The target was a bacterial PepSY domain-containing protein.

Target sequence: MKQLVIGLALLGVASSAYAKKDCTNEPKEKWMQEAEFKKKVEAEGYKITKFKQPGTCYEIYGTNKDGKKVEIYFNPVDGSIVKEK

Starting antibody Fv, with the heavy chain (HC) and light chain (LC) each numbered sequentially: VH: QVQLVQSGAEVKKPGSSVKVSCKASGYTFSDGKIEWVRQAPGQGLEWMGIISPSSDSTDYNQRFKGRVTITADESTSTAYMELSSLRSEDTAVYYCAREDYNYGYVIGLWGQGTLVTVSS VL: DIVMTQTPLSLSVTPGQPASISCRSSQSLTDGFGKKRLHWYLQKPGQSPQLLIYEVSNRASGVPDRFSGSGSGTDFTLKISRVEAEDVGVYYCMQDLGIHDTFGQGTKLEIK

Backbone model:
Amino acid sequence: MKQLVIGLALLGVASSAYAKKDCTNEPKEKWMQEAEFKKKVEAEGYKITKFKQPGTCYEIYGTNKDGKKVEIYFNPVDGSIVKEK
Amino acid sequence: QVQLVQSGAEVKKPGSSVKVSCKASGYTFSDGKIEWVRQAPGQGLEWMGIISPSSDSTDYNQRFKGRVTITADESTSTAYMELSSLRSEDTAVYYCAREDYNYGYVIGLWGQGTLVTVSS
Amino acid sequence: DIVMTQTPLSLSVTPGQPASISCRSSQSLTDGFGKKRLHWYLQKPGQSPQLLIYEVSNRASGVPDRFSGSGSGTDFTLKISRVEAEDVGVYYCMQDLGIHDTFGQGTKLEIK
């Protein structure tokens, strides 16, 4: 992206207060296909109840291999965890 | 007993702000996101936004263009929705609702609603 | 945003007769994990909405078995096999596949 869409950050206008999740700067063409991502997270022991794509992230709701409820944001390019709850 | 209890009805003038509270009880506050939905008189349901209480992560319906702010206070198990620069068309019942793990994390539990009337 | 279109917008039914409500989405509601993110709510007069059916066909707890849901892709249906007086209200379909949840316009069900 070219610079100079200048938003002064002083009040964090909208973009901070309404921030979408940012997990990657890569375009969607570089993201794992959803089927590939599904296989990866299920192989790691997650059981998926709900799946969303906020901002540039893959987000899952479900349980981990220990049966604990989780909400996790992944980098869709490489499947790494960006944020875990 | 699981419930969401909202603050009482408000009458506001155009140009002012309103802050509606939504207190959760009977469950762990961080177990699901809180969503806000409004309903103008005689109209349907309009989604406003969502917050994850444990992370303060939010998303908003862009048609409100920064007039809505959603926050949460884990220590009191309370979510808040503030709508600024009120107009007469913001007269509506405002609902908070909670995602329910037992129903696939769909909205399953609703507050009783808060009527906000905007008039001169 | 995903647009949800309900038909009919109003329905007048004799008690004991069936009712059927259609919901169409502007895109498929199947997520990358095969979950169909289409849900049904009932708002009775003077009350908050309540969940009836989640993920197309699953009844929420306490919902009578005369309510059933079906559909796939972009076309979904709620059926009430025998309408009772307590079923009056406005029925909404809703999707939570997209970032923004969106609702259909609502179908008002009345008793004749």

All structures and binding effects described here, however plausible, were computed rather than measured.

## Round 1

With HC Tyr105 changed to Trp, the variant was predicted to underperform the starting Fv, which remained the working design. The tyrosine, in CDR-H3, had packed against target Thr49, Lys50 and Tyr61, and its backbone had hydrogen-bonded to Lys50. The variant could not be placed reliably, so the larger ring may have fitted these strand residues poorly.

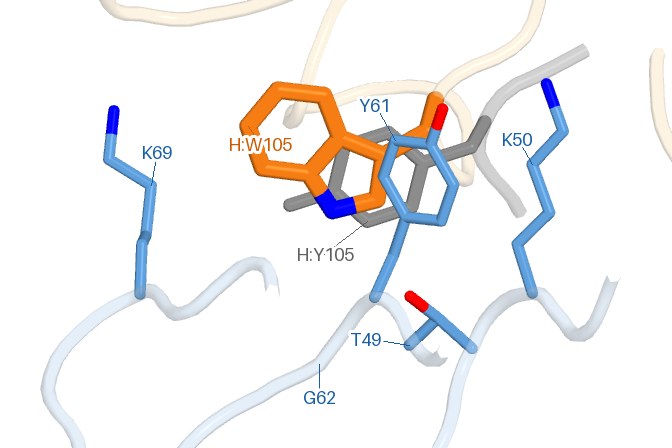
HC Tyr105 to Trp, with the old side chain in gray, the new one in orange, and target residues including Thr49, Lys50 and Tyr61 in blue. Dashes in these pictures mark polar contacts in a single prediction; the text counts only contacts that most of the models share.

## Round 2

As a result of changing HC Thr58 to Trp, predicted affinity increased. The threonine, in CDR-H2, had only grazed Tyr18 and Ala19 in a target loop, whereas tryptophan packed against Ala19, probably burying more nonpolar surface. Elsewhere, HC Glu99 gained a hydrogen bond to target Tyr61, while HC Tyr60 lost contact with target Tyr18. The change was carried forward.

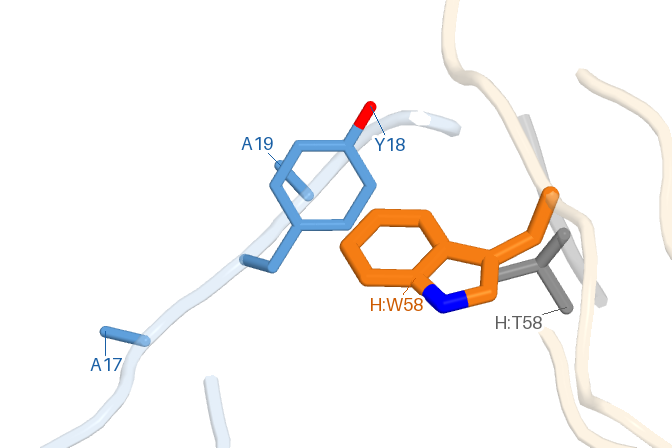
HC Thr58 to Trp beside target Ala17, Tyr18 and Ala19.

## Round 3

The modelled interaction suffered greatly when LC Phe33 was changed to Met. This CDR-L1 ring had rested against target Phe37, Lys38 and Val41 on a helix, and Ile48 and Phe51 on the sheet. Methionine gave no dependable binding geometry, suggesting that a flexible hydrophobic chain could not replace the flat ring.

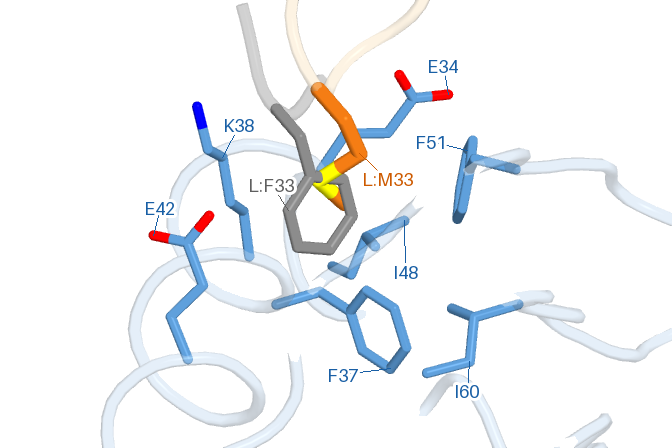
LC Phe33 to Met among target Phe37, Lys38, Ile48 and Phe51.

## Round 4

In the LC Phe33 to Gly variant, predicted recognition of the target was far poorer than in the working design. Glycine left no side chain to cover the largely hydrophobic patch between helix and sheet, which may explain why the arrangement of the complex became uncertain.

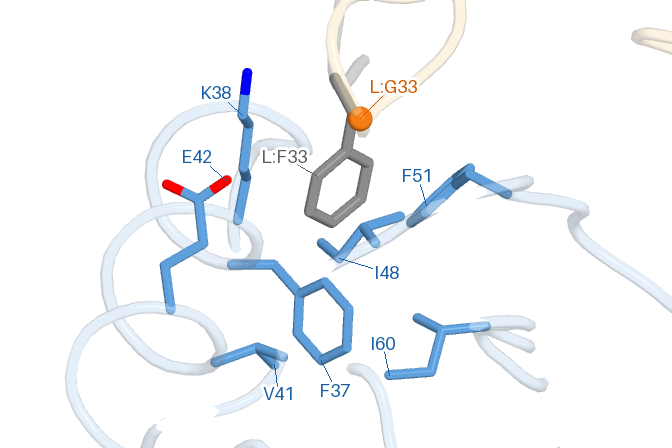
LC Phe33 to Gly with target Phe37, Val41, Ile48 and Phe51.

## Round 5

Changing HC Tyr105 to Ser left the variant far behind the working design in predicted binding, with no reliable pose. Serine kept a hydroxyl but was presumably too short to reproduce the ring's packing against target Thr49, Lys50 and Tyr61.

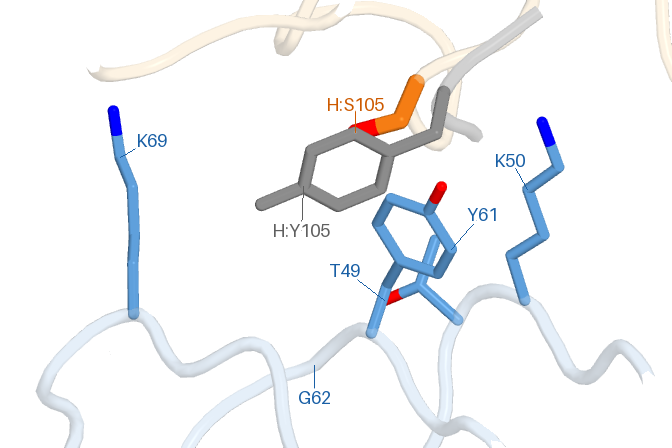
HC Tyr105 to Ser, overlaid on the earlier design's pose, near target Thr49, Lys50 and Tyr61.

## Round 6

Following the change of LC Lys35 to Tyr, computed affinity decreased. Lysine had packed against target Thr49. Tyrosine kept that contact, reached target Ile48 and hydrogen-bonded to its backbone. These added contacts did not explain the decline, although losing a flexible, charged side chain may have carried a cost.

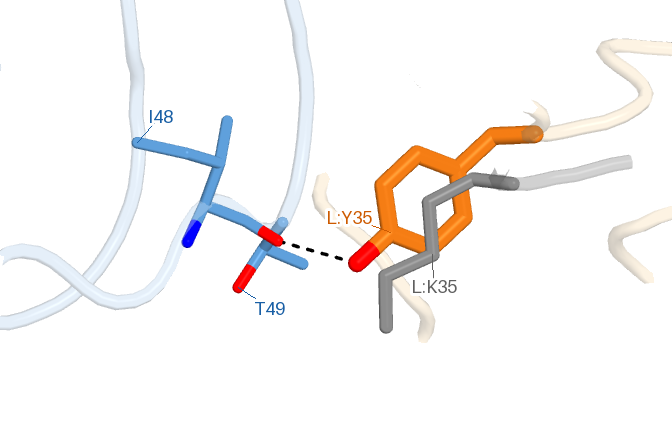
LC Lys35 to Tyr next to target Ile48 and Thr49.

## Round 7

The predicted interaction between the target and the LC Ile99 to Thr variant suffered. Isoleucine, in CDR-L3, had lightly brushed target Lys52 and Gln53, while threonine packed against Phe51 and Lys52 in a shifted pose. Although other contacts formed, HC Tyr105 lost its packing against target Thr49 and Lys50, and HC Lys33 lost its hydrogen bond to target Tyr73. Those losses plausibly outweighed the gains.

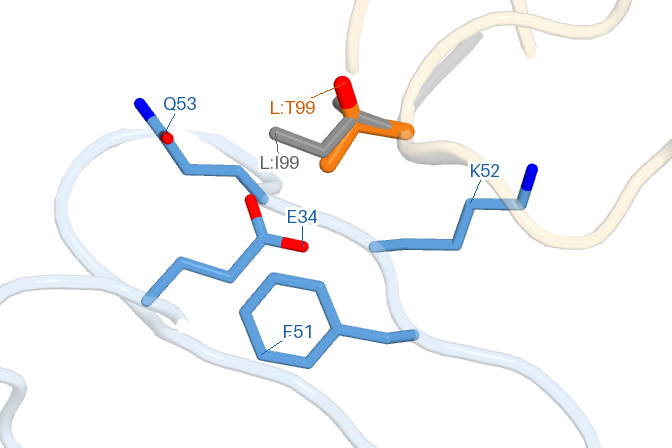
LC Ile99 to Thr near target Phe51, Lys52 and Gln53, with the old binder laid onto the new pose.

## Round 8

In the HC Tyr105 to Asp variant, modelled recognition was far poorer than in the working design. A carboxylate could in principle have paired with target Lys50, but no trustworthy pose emerged. Negative charge apparently did not substitute for the tyrosine's packing.

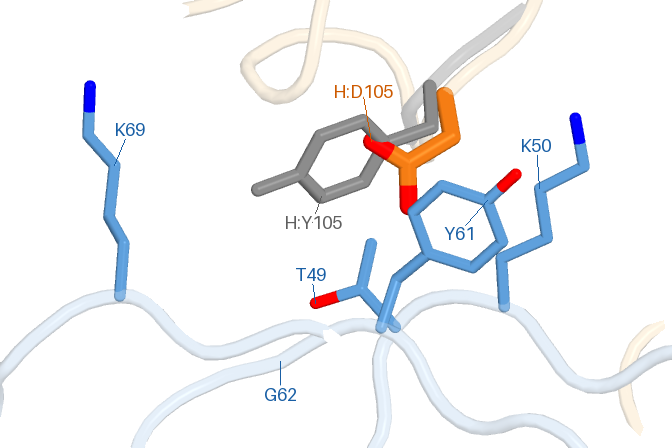
HC Tyr105 to Asp, overlaid on the earlier design's pose, with target Thr49, Lys50 and Tyr61.

## Round 9

The LC Phe33 to His variant was predicted to underperform the working design by a wide margin, and its placement was uncertain. Histidine, though aromatic, is smaller and more polar than phenylalanine, and was probably a poor partner for target Phe37, Val41, Ile48 and Phe51.

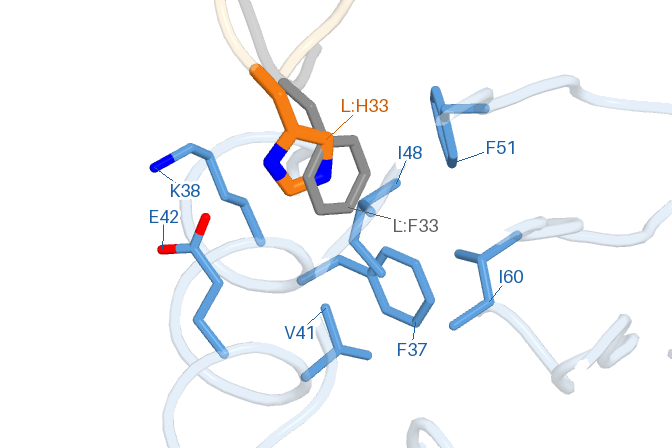
LC Phe33 to His, overlaid on the earlier design's pose, among target Phe37, Val41, Ile48 and Phe51.

## Round 10

As a result of changing HC Tyr105 to Phe, predicted affinity fell sharply. Only the hydroxyl was removed, yet the complex could no longer be modelled with confidence. The earlier contacts did not explain this, since the tyrosine's hydrogen bond to target Lys50 had come from its backbone. An aromatic ring alone appeared insufficient.

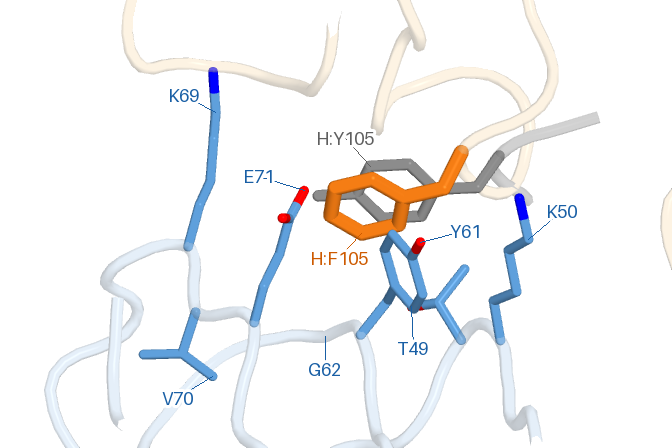
HC Tyr105 to Phe with target Lys50, Tyr61, Lys69 and Glu71.

## Round 11

The modelled interaction benefited when HC Ser57 was changed to Asp. Aspartate kept the serine's hydrogen bond to target Tyr73 and also packed against that residue, while neighbouring HC Asp56 gained a salt bridge to target Lys21. These gains seemed to outweigh placing a negative charge near target Glu59 and Glu71. The change joined HC Trp58 in the working design.

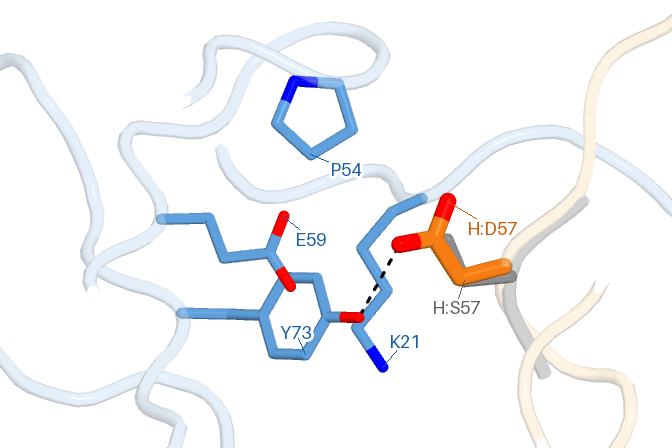
HC Ser57 to Asp near target Lys21, Glu59 and Tyr73, with the old binder laid onto the new pose.

## Round 12

In the HC Tyr105 to Gly variant, predicted recognition was poorer than in the working design. The backbone hydrogen bond to target Lys50 survived, but the side-chain packing against Thr49, Lys50 and Tyr61 disappeared, the likely source of the loss. The penalty was milder than for serine, aspartate or phenylalanine, although those had been tried before HC Asp57 was present.

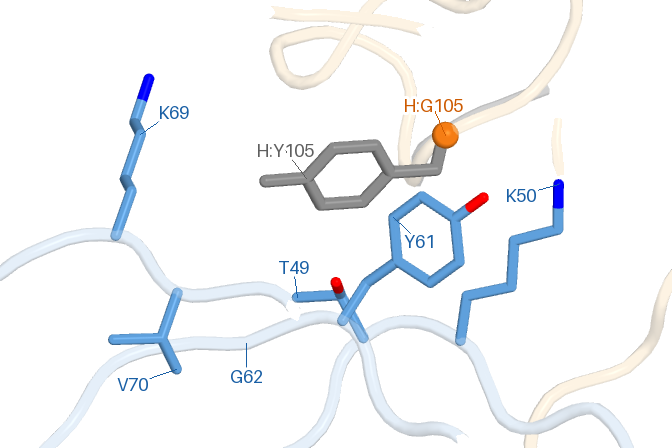
HC Tyr105 to Gly beside target Thr49, Lys50 and Tyr61.

## Round 13

With LC Arg37 changed to Glu, the variant fell far short of the working design in computed binding. Arginine had sat close to the like-charged target Lys50, but it had also packed against that lysine and hydrogen-bonded to the backbone of target Thr49. Glutamate yielded no reliable pose. Shorter and lacking arginine's hydrogen-bond donors, it probably sacrificed more than the reversed charge could repay.

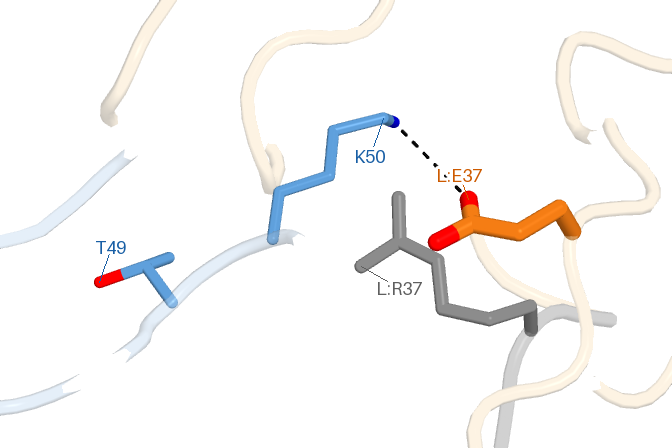
LC Arg37 to Glu next to target Thr49 and Lys50.

## Round 14

On reverting HC Trp58 to Thr, predicted affinity decreased steeply. By this stage, the tryptophan packed against target Tyr18 and Ala19 and hydrogen-bonded to their backbone. Threonine instead bonded through its own backbone to target Lys21, and the pose shifted. HC Asp57 gained a salt bridge to target Lys83, but HC Asp56 lost its bridges to both lysines, suggesting that the tryptophan had helped position CDR-H2.

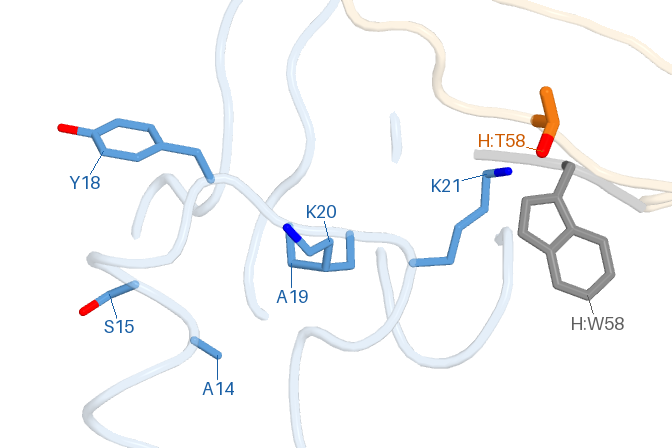
HC Trp58 to Thr with target Tyr18, Ala19, Lys20 and Lys21.

## Round 15

The interaction between the target and the HC Gly104 to Ala variant was predicted to benefit. Both residues made only glancing contact with target Thr49 and Lys50, so local packing did not explain the gain. Elsewhere, the backbone of HC Ser30 gained a hydrogen bond to target Lys85, and HC Asp57 no longer sat close to target Glu71. Alanine may have stiffened CDR-H3 beside HC Tyr105. The change was kept.

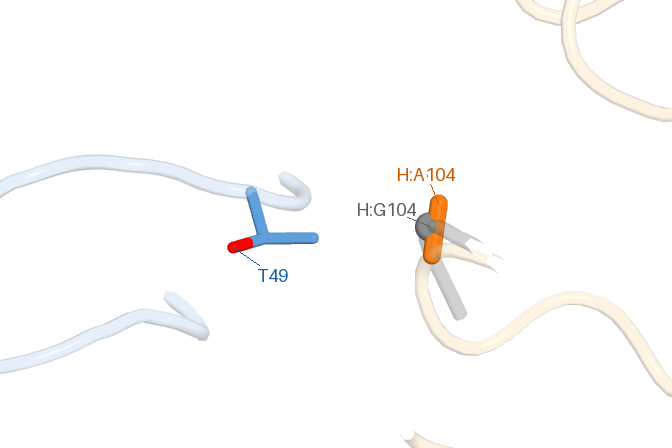
HC Gly104 to Ala beside target Thr49.

## Round 16

In the HC Trp58 to Gly variant, modelled recognition was far poorer than in the working design. The packing against target Tyr18 and Ala19 vanished, and glycine formed no lasting contact. HC Asp56 again lost its salt bridge to target Lys21, and HC Ser54 lost a hydrogen bond to target Lys83, consistent with the large ring supporting its neighbours.

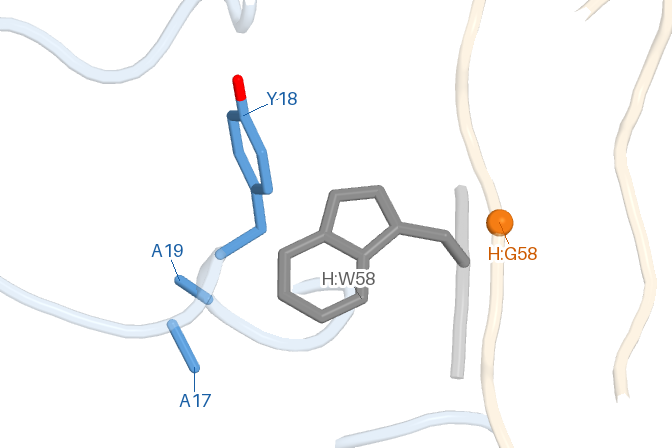
HC Trp58 to Gly near target Ala17, Tyr18 and Ala19.

## Round 17

With HC Asp31 changed to Trp, the variant roughly matched the working design in predicted binding. The aspartate, in CDR-H1, had only skimmed target Lys85, whereas tryptophan packed against target Lys69. That contact apparently offered little net benefit, and the change was not adopted.

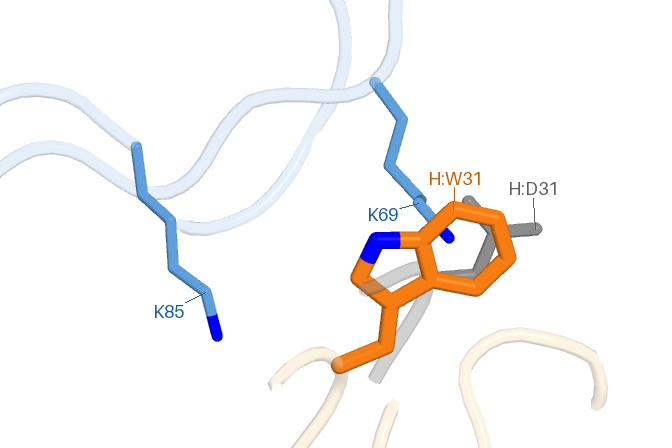
HC Asp31 to Trp with target Lys69 and Lys85.

## Final design and target preferences

The best design combined HC Ser57 to Asp, HC Thr58 to Trp and HC Gly104 to Ala. It was predicted to bind far better than the starting Fv, with a confidently modelled interface.

Final sequence: VH: QVQLVQSGAEVKKPGSSVKVSCKASGYTFSDGKIEWVRQAPGQGLEWMGIISPSSDDWDYNQRFKGRVTITADESTSTAYMELSSLRSEDTAVYYCAREDYNYAYVIGLWGQGTLVTVSS VL: DIVMTQTPLSLSVTPGQPASISCRSSQSLTDGFGKKRLHWYLQKPGQSPQLLIYEVSNRASGVPDRFSGSGSGTDFTLKISRVEAEDVGVYYCMQDLGIHDTFGQGTKLEIK

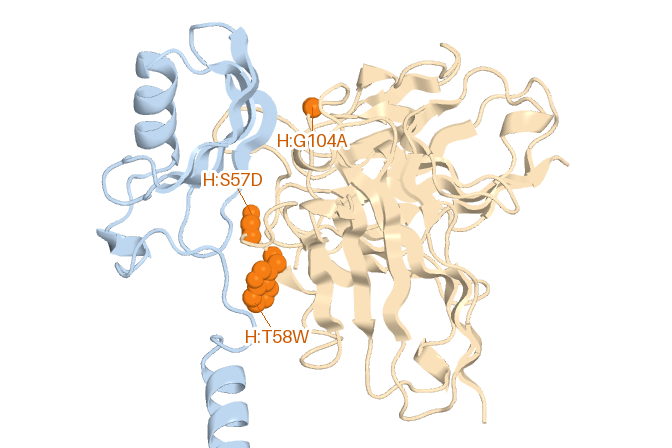
The whole final complex, with the target in pale blue, the binder in pale orange and the side chains that differ from the start as orange spheres.

The predictions favored three aromatic anchors: LC Phe33 on the hydrophobic patch between the target's helix and sheet, HC Tyr105 against target Thr49, Lys50 and Tyr61, and HC Trp58 on target Tyr18 and Ala19. They also preferred aspartate to serine at HC 57, beside target Tyr73, and alanine to glycine at HC 104.

Complementary charges surrounded these anchors in the final model, although none of these pairings was tested by changing its binder residue. HC Lys33 paired with target Glu59 and Glu71. Acidic binder residues met the target's lysines: HC Asp56 with Lys21 and Lys83, HC Asp59 with Lys20, HC Glu99 and LC Asp96 with Lys50, and LC Asp101 with Lys52.

The predictions disfavored shrinking HC Trp58, reversing the charge of LC Arg37, and replacing LC Phe33 or HC Tyr105, even with the other aromatics tried. Tyrosine at LC 35 and threonine at LC 99 also fared worse despite adding local contacts, so more contact alone did not ensure stronger predicted binding.